Q: The target is the toll/interleukin-1 receptor domain-containing protein from Candidatus Thiosymbion oneisti.

Target sequence: MNVFISYSPEDSEWANTLAERLRSAGFGVWDPETELYPGDNFALKIAEALENADAMVALVSPDAMASEWVRREIDFALGASQFSGRLIPVVVRPTEGFPWILRKLKPISPEGGPSAAADSVVQALQRAA

Starting minibinder: SRRLLRRRARRFKRELERFRRAARASGDGDDDDAFLIFLALASARAALRILDAADDDDDDDDDDDARDTVQQAVRFIRRVLRRLRRRRRRR

Modelled complex:
């Protein structure tokens, strides 16, 4: 199962913890900050990663909700049937204006920190597999 | 209204599909335009899914959120279409 992590750079600590835990659990993880290198066609690689992904973990924060790229990546997951039951919002900081459609997906709370959230994401994806 | 937004999203989706087909047929390899079309099509599909979900939900507060989310997607799609129309005229 290939997992796309959608996040703004301000949330990279959470993203790194989630990616490490997911990889340890046997998931393929695509992280834009680690998969893109100088000289790459970023647009093509991101599009291929999104099309090949089976699940998305979306880190929700004020920075993420203000990011055009993060919102467009989430739109892809909302509009593509392969992500049904496999779009997992993770609230990493309190966020006003958090879209209703994401709130319906039972977002993972920041309360236990990034390690607890990572465990919850692994369990949710293992149940969806 | 949701009905107006749905018609607009469908119209934008059809226009984006035409741009995608034209770009593939010409072999013109502007990867930035291809990526913007990819994201704009995804936003149109998401908007239609959100509007469908809102139709199944009787909560009026959810309707306001759904419309706002869809309007943000429509604004992005409109920006992409404006860019594509300008570039077509310069060819």
């Amino acid at each position: 199962m290939n997992v796309f992590i959608s996040y703004s750079p301000e949330d990279s600590e959470w993203a790194n913890t989630l990616a490490e835990r997911l990889r340890s659990a046997g998931f393929g993880v695509w992280d834009p900050e680690t998969e893109l290198y100088p000289g790459d066609n970023f647009a093509l690689k991101i599009a291929e990663a999104l099309e090949n992904a089976d699940a998305m973990v979306a880190l929700v924060s004020p920075d993420a909700m203000a990011s055009e790229w993060v919102r467009r990546e989430i739109d892809f997951a909302l509009g593509a049937s392969q992500f049904s039951g496999r779009l997992i919002p993770v609230v990493v900081r309190p966020t006003e204006g958090f879209p209703w459609i994401l709130r319906k997906l039972k977002p993972i709370s920041p309360e236990g920190g990034p390690s607890a959230a990572a465990d919850s994401v692994v369990q949710a994806l293992q149940r969806a597999a | 209204s949701r009905r107006l937004l749905r018609r607009r999203a469908r119209r934008f989706k059809r226009e984006l599909e035409r741009f995608r087909r034209a770009a593939r047929a010409s072999g013109d390899g502007d990867d930035d335009d291809a990526f913007l079309i990819f994201l704009a099509l995804a936003s149109a599909r998401a908007a239609l899914r959100i509007l469908d979900a809102a139709d199944d939900d009787d909560d009026d507060d959810d309707d306001d959120d759904a419309r706002d989310t869809v309007q943000q997607a429509v604004r992005f799609i409109r920006r992409v279409l404006r860019r594509l129309r300008r570039r077509r005229r310069r060819r």

A: All structures here are computed, and each effect comes from a model's assessment of the interface rather than from a measurement.

Q: What happens with F76->L, in the binder's third helix?

A: Predicted affinity falls. The binder's F76 rests against target R72, and with leucine the model cannot place the binder reliably. A flat aromatic ring may suit the arginine better than a branched aliphatic group does. The starting design remains the running best.

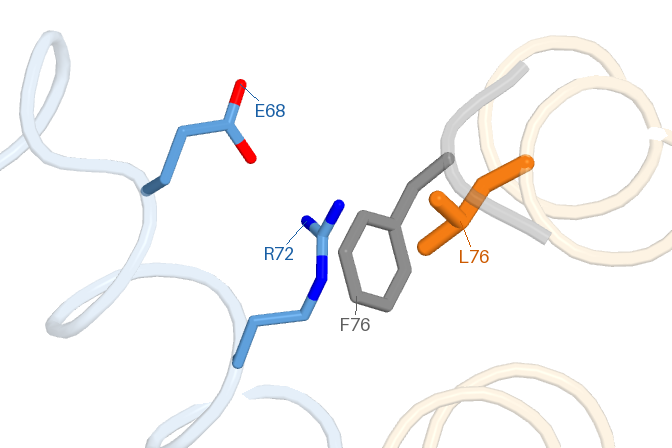
The binder's F76->L change beside target E68 and R72, with the old side chain gray, the new one orange and target residues blue. In every panel, a dashed line is a polar contact in that particular model; the discussion ignores those that don't recur across predictions.

Q: How does A42->I, in the second helix, fare?

A: It underperforms in silico and is dropped. The binder's A42 sits against target F76, and with isoleucine no dependable complex emerges. There may be too little room for a larger side chain.

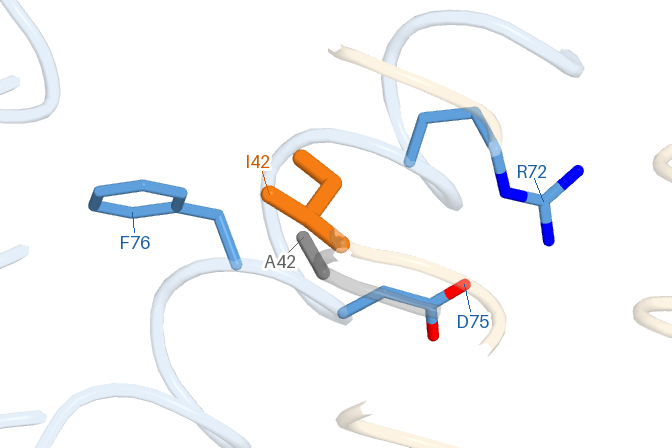
The binder's A42->I change with target R72, D75 and F76.

Q: And A42->V?

A: Predicted affinity is again lower, so the running best stands. Valine is smaller than isoleucine, yet the binding arrangement is still uncertain. Both branch close to the backbone, and both probably crowd target F76.

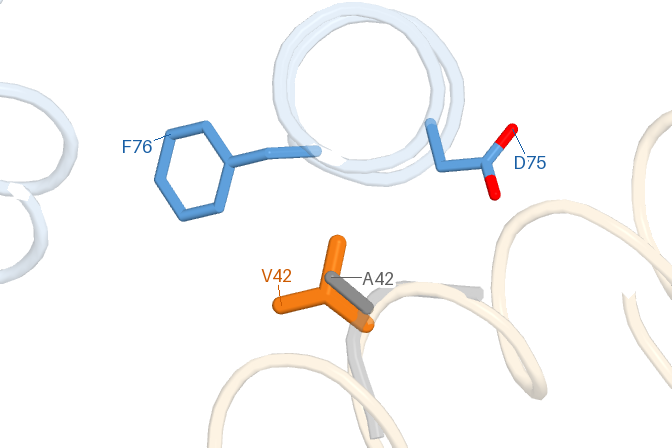
The binder's A42->V change beside target D75 and F76.

Q: What about A46->R, one turn along that helix?

A: This change is predicted to be damaging and is not kept. The binder's A46 lies against target D75. Arginine could in principle pair with that acid, but the model finds no convincing fit, perhaps because the space is too shallow for so long a side chain.

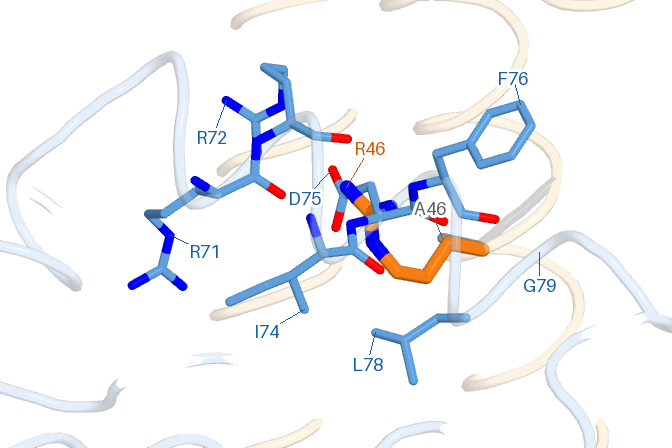
The binder's A46->R change, laid onto the earlier design's pose, near target R71, R72, D75, F76 and L78.

Q: What does F38->L do, also in the second helix?

A: Predicted affinity rises, and this design becomes the running best. The binder's F38 touches target A47, L50, E51 and F76. Leucine keeps A47, E51 and F76 but lets go of L50 in this model, while binder A46 gains a contact with target L78. A smaller hydrophobic group may let the helix settle more comfortably.

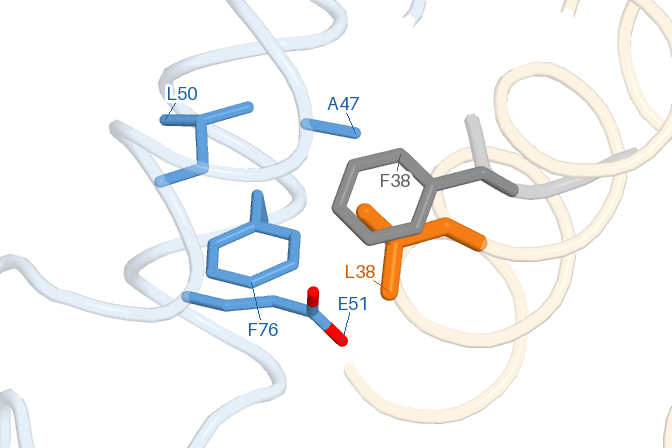
The binder's F38->L change among target A47, L50, E51 and F76.

Q: With L38 in place, how does F76->L fare?

A: Predicted affinity is much lower than for the running best, so the phenylalanine stays. It still leans on target R72, and replacing it again leaves the binder without a trustworthy placement. The change at binder position 38 has not made this ring dispensable.

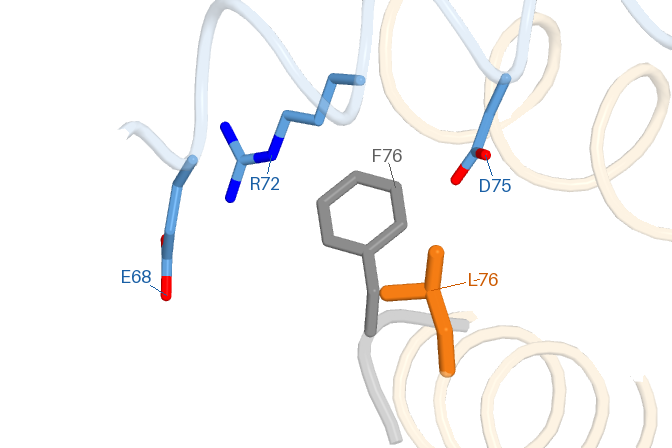
The binder's F76->L change near target E68, R72 and D75.

Q: What comes of L38->K?

A: The design underperforms in silico, and L38 is retained. Leucine contacts target A47, E51 and F76, whereas lysine yields no reliable complex. Although E51 offers an opposite charge, the rest of the patch is nonpolar, and covering it with a charged group is probably costly.

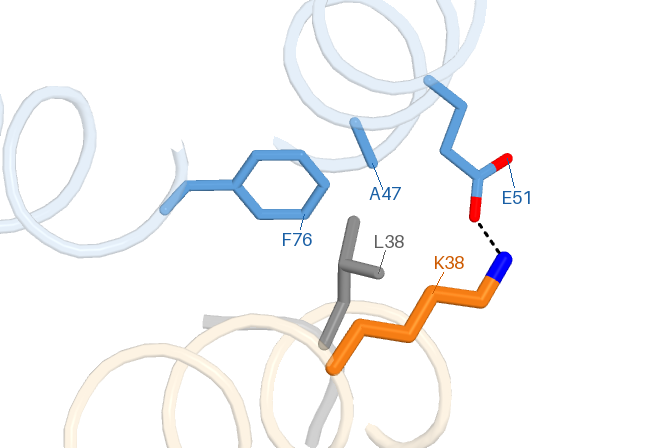
The binder's L38->K change with target A47, E51 and F76.

Q: And S43->R, in the middle of the second helix?

A: Predicted affinity falls sharply, leaving the running best unchanged. The binder's S43 sits against target D75 and hydrogen-bonds to it. With arginine, the model is unsure where the binder goes. The added bulk, or repulsion from nearby target R72, may outweigh any attraction to D75.

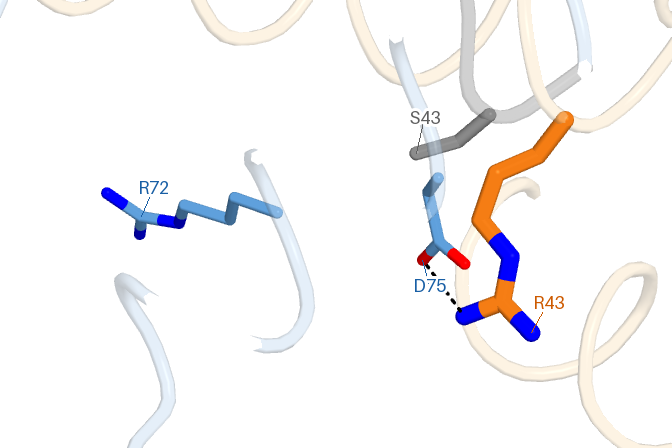
The binder's S43->R change beside target R72 and D75.

Q: How does the binder respond to F76->I?

A: This is predicted to be severely damaging and is discarded. The ring that covers target R72 is gone, and no credible arrangement remains. Isoleucine and leucine are both hydrophobic, so the position seems to need something more, plausibly an aromatic face for the arginine's positive charge.

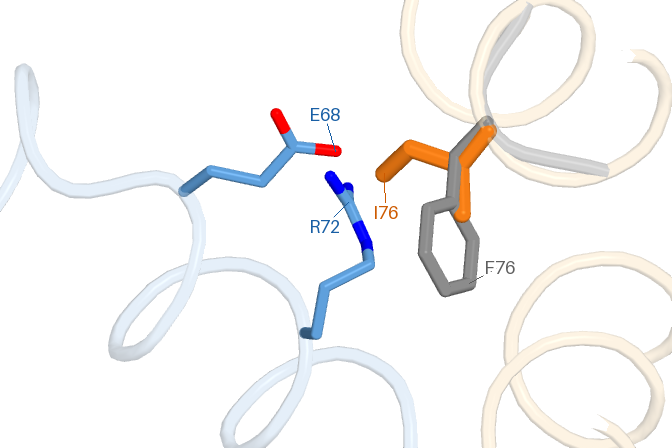
The binder's F76->I change, laid onto the earlier design's pose, near target E68 and R72.

Q: What about R49->Y in the second helix together with D65->W in the third?

A: The pair underperforms by a wide margin in silico, and neither is carried forward. Binder R49 touches target L78 and hydrogen-bonds to its backbone. Binder D65 lies against target P99 and W100, hydrogen-bonds to the W100 backbone and forms a salt bridge with R103. The new design has no dependable placement. Bulky rings may disrupt either set of polar contacts, but their effects cannot be separated.

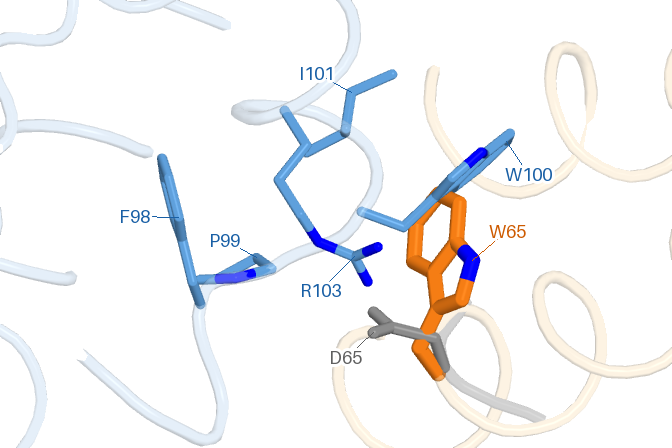
The binder's D65->W change, laid onto the earlier design's pose, near target P99, W100, I101 and R103.

Q: What does A42->G do?

A: Predicted affinity is much higher, making this the running best. Where alanine presses on target F76, glycine only grazes D75, F76 and G79, and neighboring binder S43 loses its hydrogen bond and packing with D75. No added contact explains the gain. Given the valine and isoleucine results, a reasonable inference is that even a methyl group crowds this spot, enough to justify a residue that usually destabilizes helices.

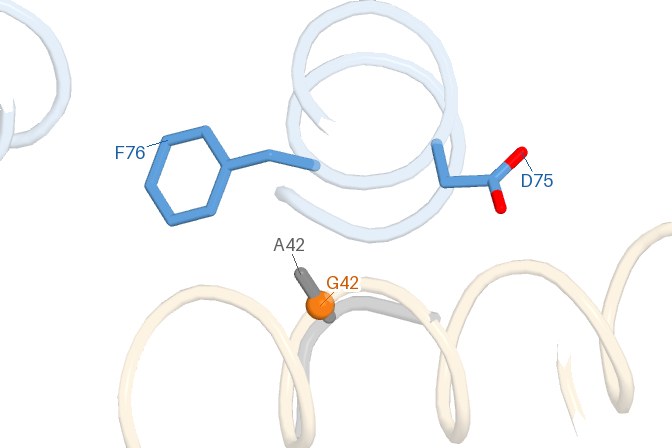
The binder's A42->G change beside target D75 and F76.

Q: And L39->Q, a turn earlier in the helix?

A: There is a large fall in predicted affinity, so leucine stays. The binder's L39 lies against target W69, and with glutamine the complex becomes uncertain. A polar amide is probably a poor substitute for a hydrophobic group against that tryptophan.

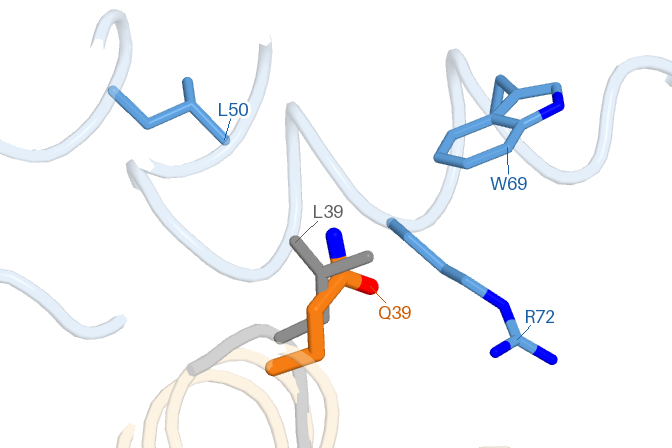
The binder's L39->Q change with target L50, W69 and R72.

Q: What happens with D65->H on its own?

A: It is predicted to be strongly damaging, and the running best holds. Histidine still touches target W100, but the aspartate's salt bridge with R103, hydrogen bond to the W100 backbone and contact with P99 all disappear. Binder D57 also loses its packing on W100. The small acidic group appears to anchor this region, which would fit the earlier design containing D65->W too.

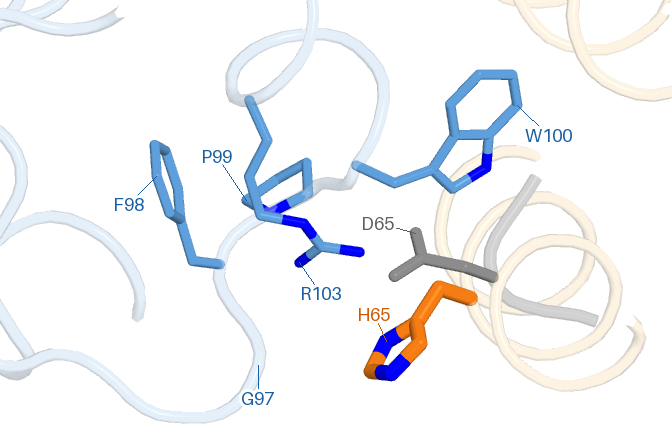
The binder's D65->H change near target F98, P99, W100 and R103.

Q: How does F35->L in the second helix fare alongside Q72->D in the third?

A: The design outperforms the running best in silico and takes its place. Binder L35 covers the same target residues as the phenylalanine: A43, I46, A47 and W69. Binder D72 trades glutamine's hydrogen bond to target R71 for salt bridges with R71 and R72, though it sits near the like charge of target E68. Elsewhere, binder D31 gains packing on target N41, and binder S43 recovers its hydrogen bond to D75. Better charge pairing is a plausible cause, but neither change can be credited alone.

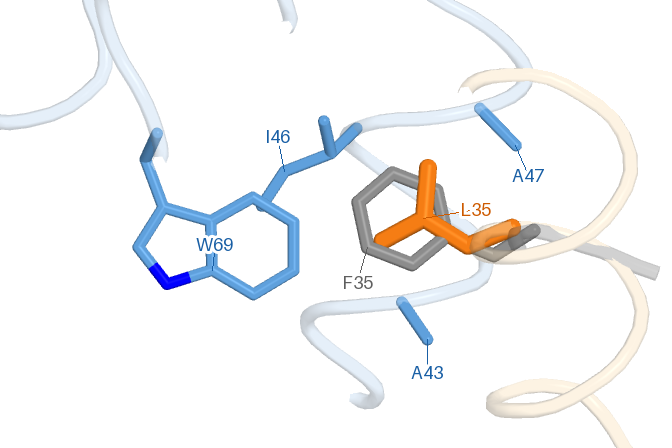
The binder's F35->L change among target A43, I46, A47 and W69.

Q: What about T69->D, in the third helix?

A: It is predicted to be tolerated, with about the same result, and is not adopted. The binder's T69 only brushes target P99, while aspartate packs against P99 and W100 and hydrogen-bonds to the backbone of W100 and I101. Binder I50 also reaches W100. However, binder A54 and D57 lose their packing on W100, binder D65 leaves P99, and binder D72 nears the like charge of target D75. The gains and losses seem to cancel.

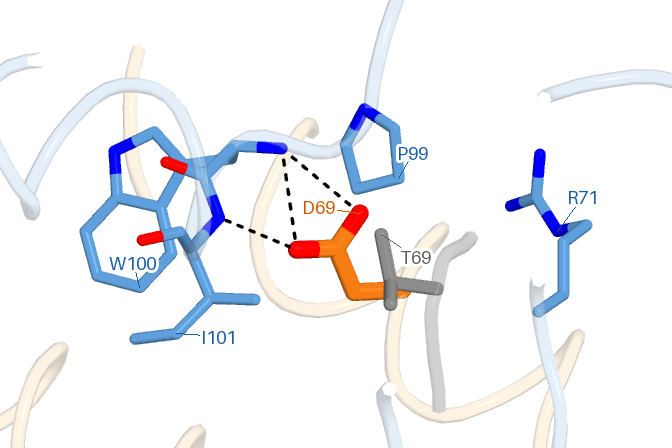
The binder's T69->D change with target R71, P99, W100 and I101.

Q: And D62->S with R89->A, both in the third helix?

A: Predicted affinity is essentially unchanged, and the running best stays. Binder S62 keeps the aspartate's packing against target W100 but loses its hydrogen bond. Binder position 89 has no lasting target contact with either residue. That hydrogen bond may matter little, although the changes are only assessed together.

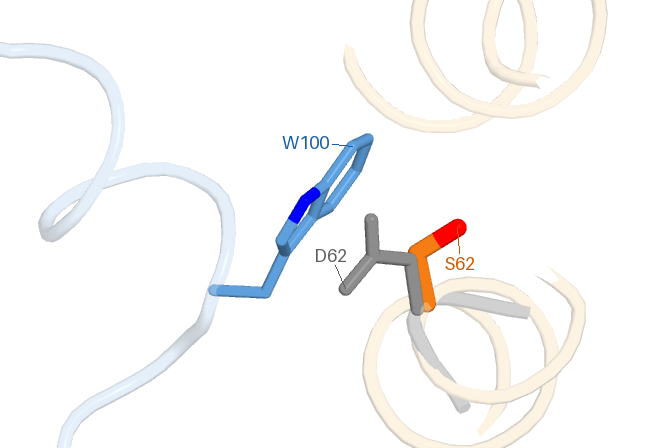
The binder's D62->S change beside target W100.

Q: Which design is best overall?

A: It is the one carrying F35->L, F38->L, A42->G and Q72->D. Its predicted affinity is much higher than the starting design's, and its interface is modelled with confidence.

Final sequence: SRRLLRRRARRFKRELERFRRAARASGDGDDDDALLILLALGSARAALRILDAADDDDDDDDDDDARDTVQDAVRFIRRVLRRLRRRRRRR

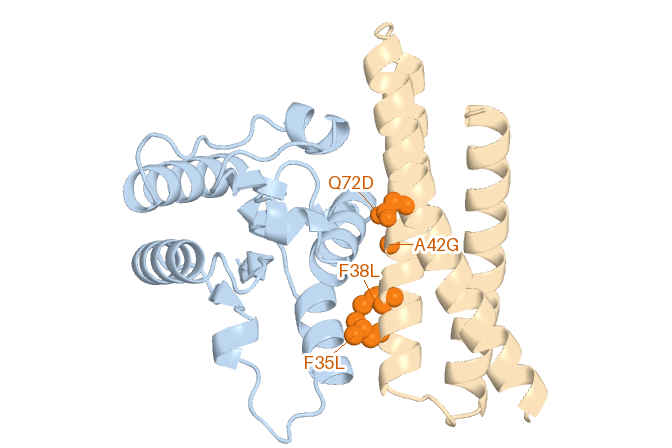
The whole final complex, with the target pale blue, the binder pale orange and the side chains that differ from the start as orange spheres.

Q: What does this target want from a binder?

A: The predictions favor hydrophobic side chains at binder positions 35, 38 and 39, covering target A43, I46, A47, L50, W69 and F76. Leucine serves at each, and is preferred to phenylalanine at 38. Lysine at 38 and glutamine at 39 are best avoided.

Where the second helix passes target D75 and F76, they favor very small residues: glycine at binder position 42, serine at 43 and alanine at 46. Branched side chains at 42 and arginine at 43 or 46 are disfavored, despite the target acid nearby.

On the third helix, the predictions favor keeping binder F76 against target R72 rather than using leucine or isoleucine, and keeping binder D65 paired with target R103 and the W100 backbone rather than putting a ring there. Binder D72 complements target R71 and R72, and binder R49 reaches the L78 backbone, though the evidence for each comes from paired changes. Binder positions 62, 69 and 89 appear more forgiving. Overall, the predictions favor a close, uncrowded fit with well-placed charges over extra bulk or additional contacts for their own sake.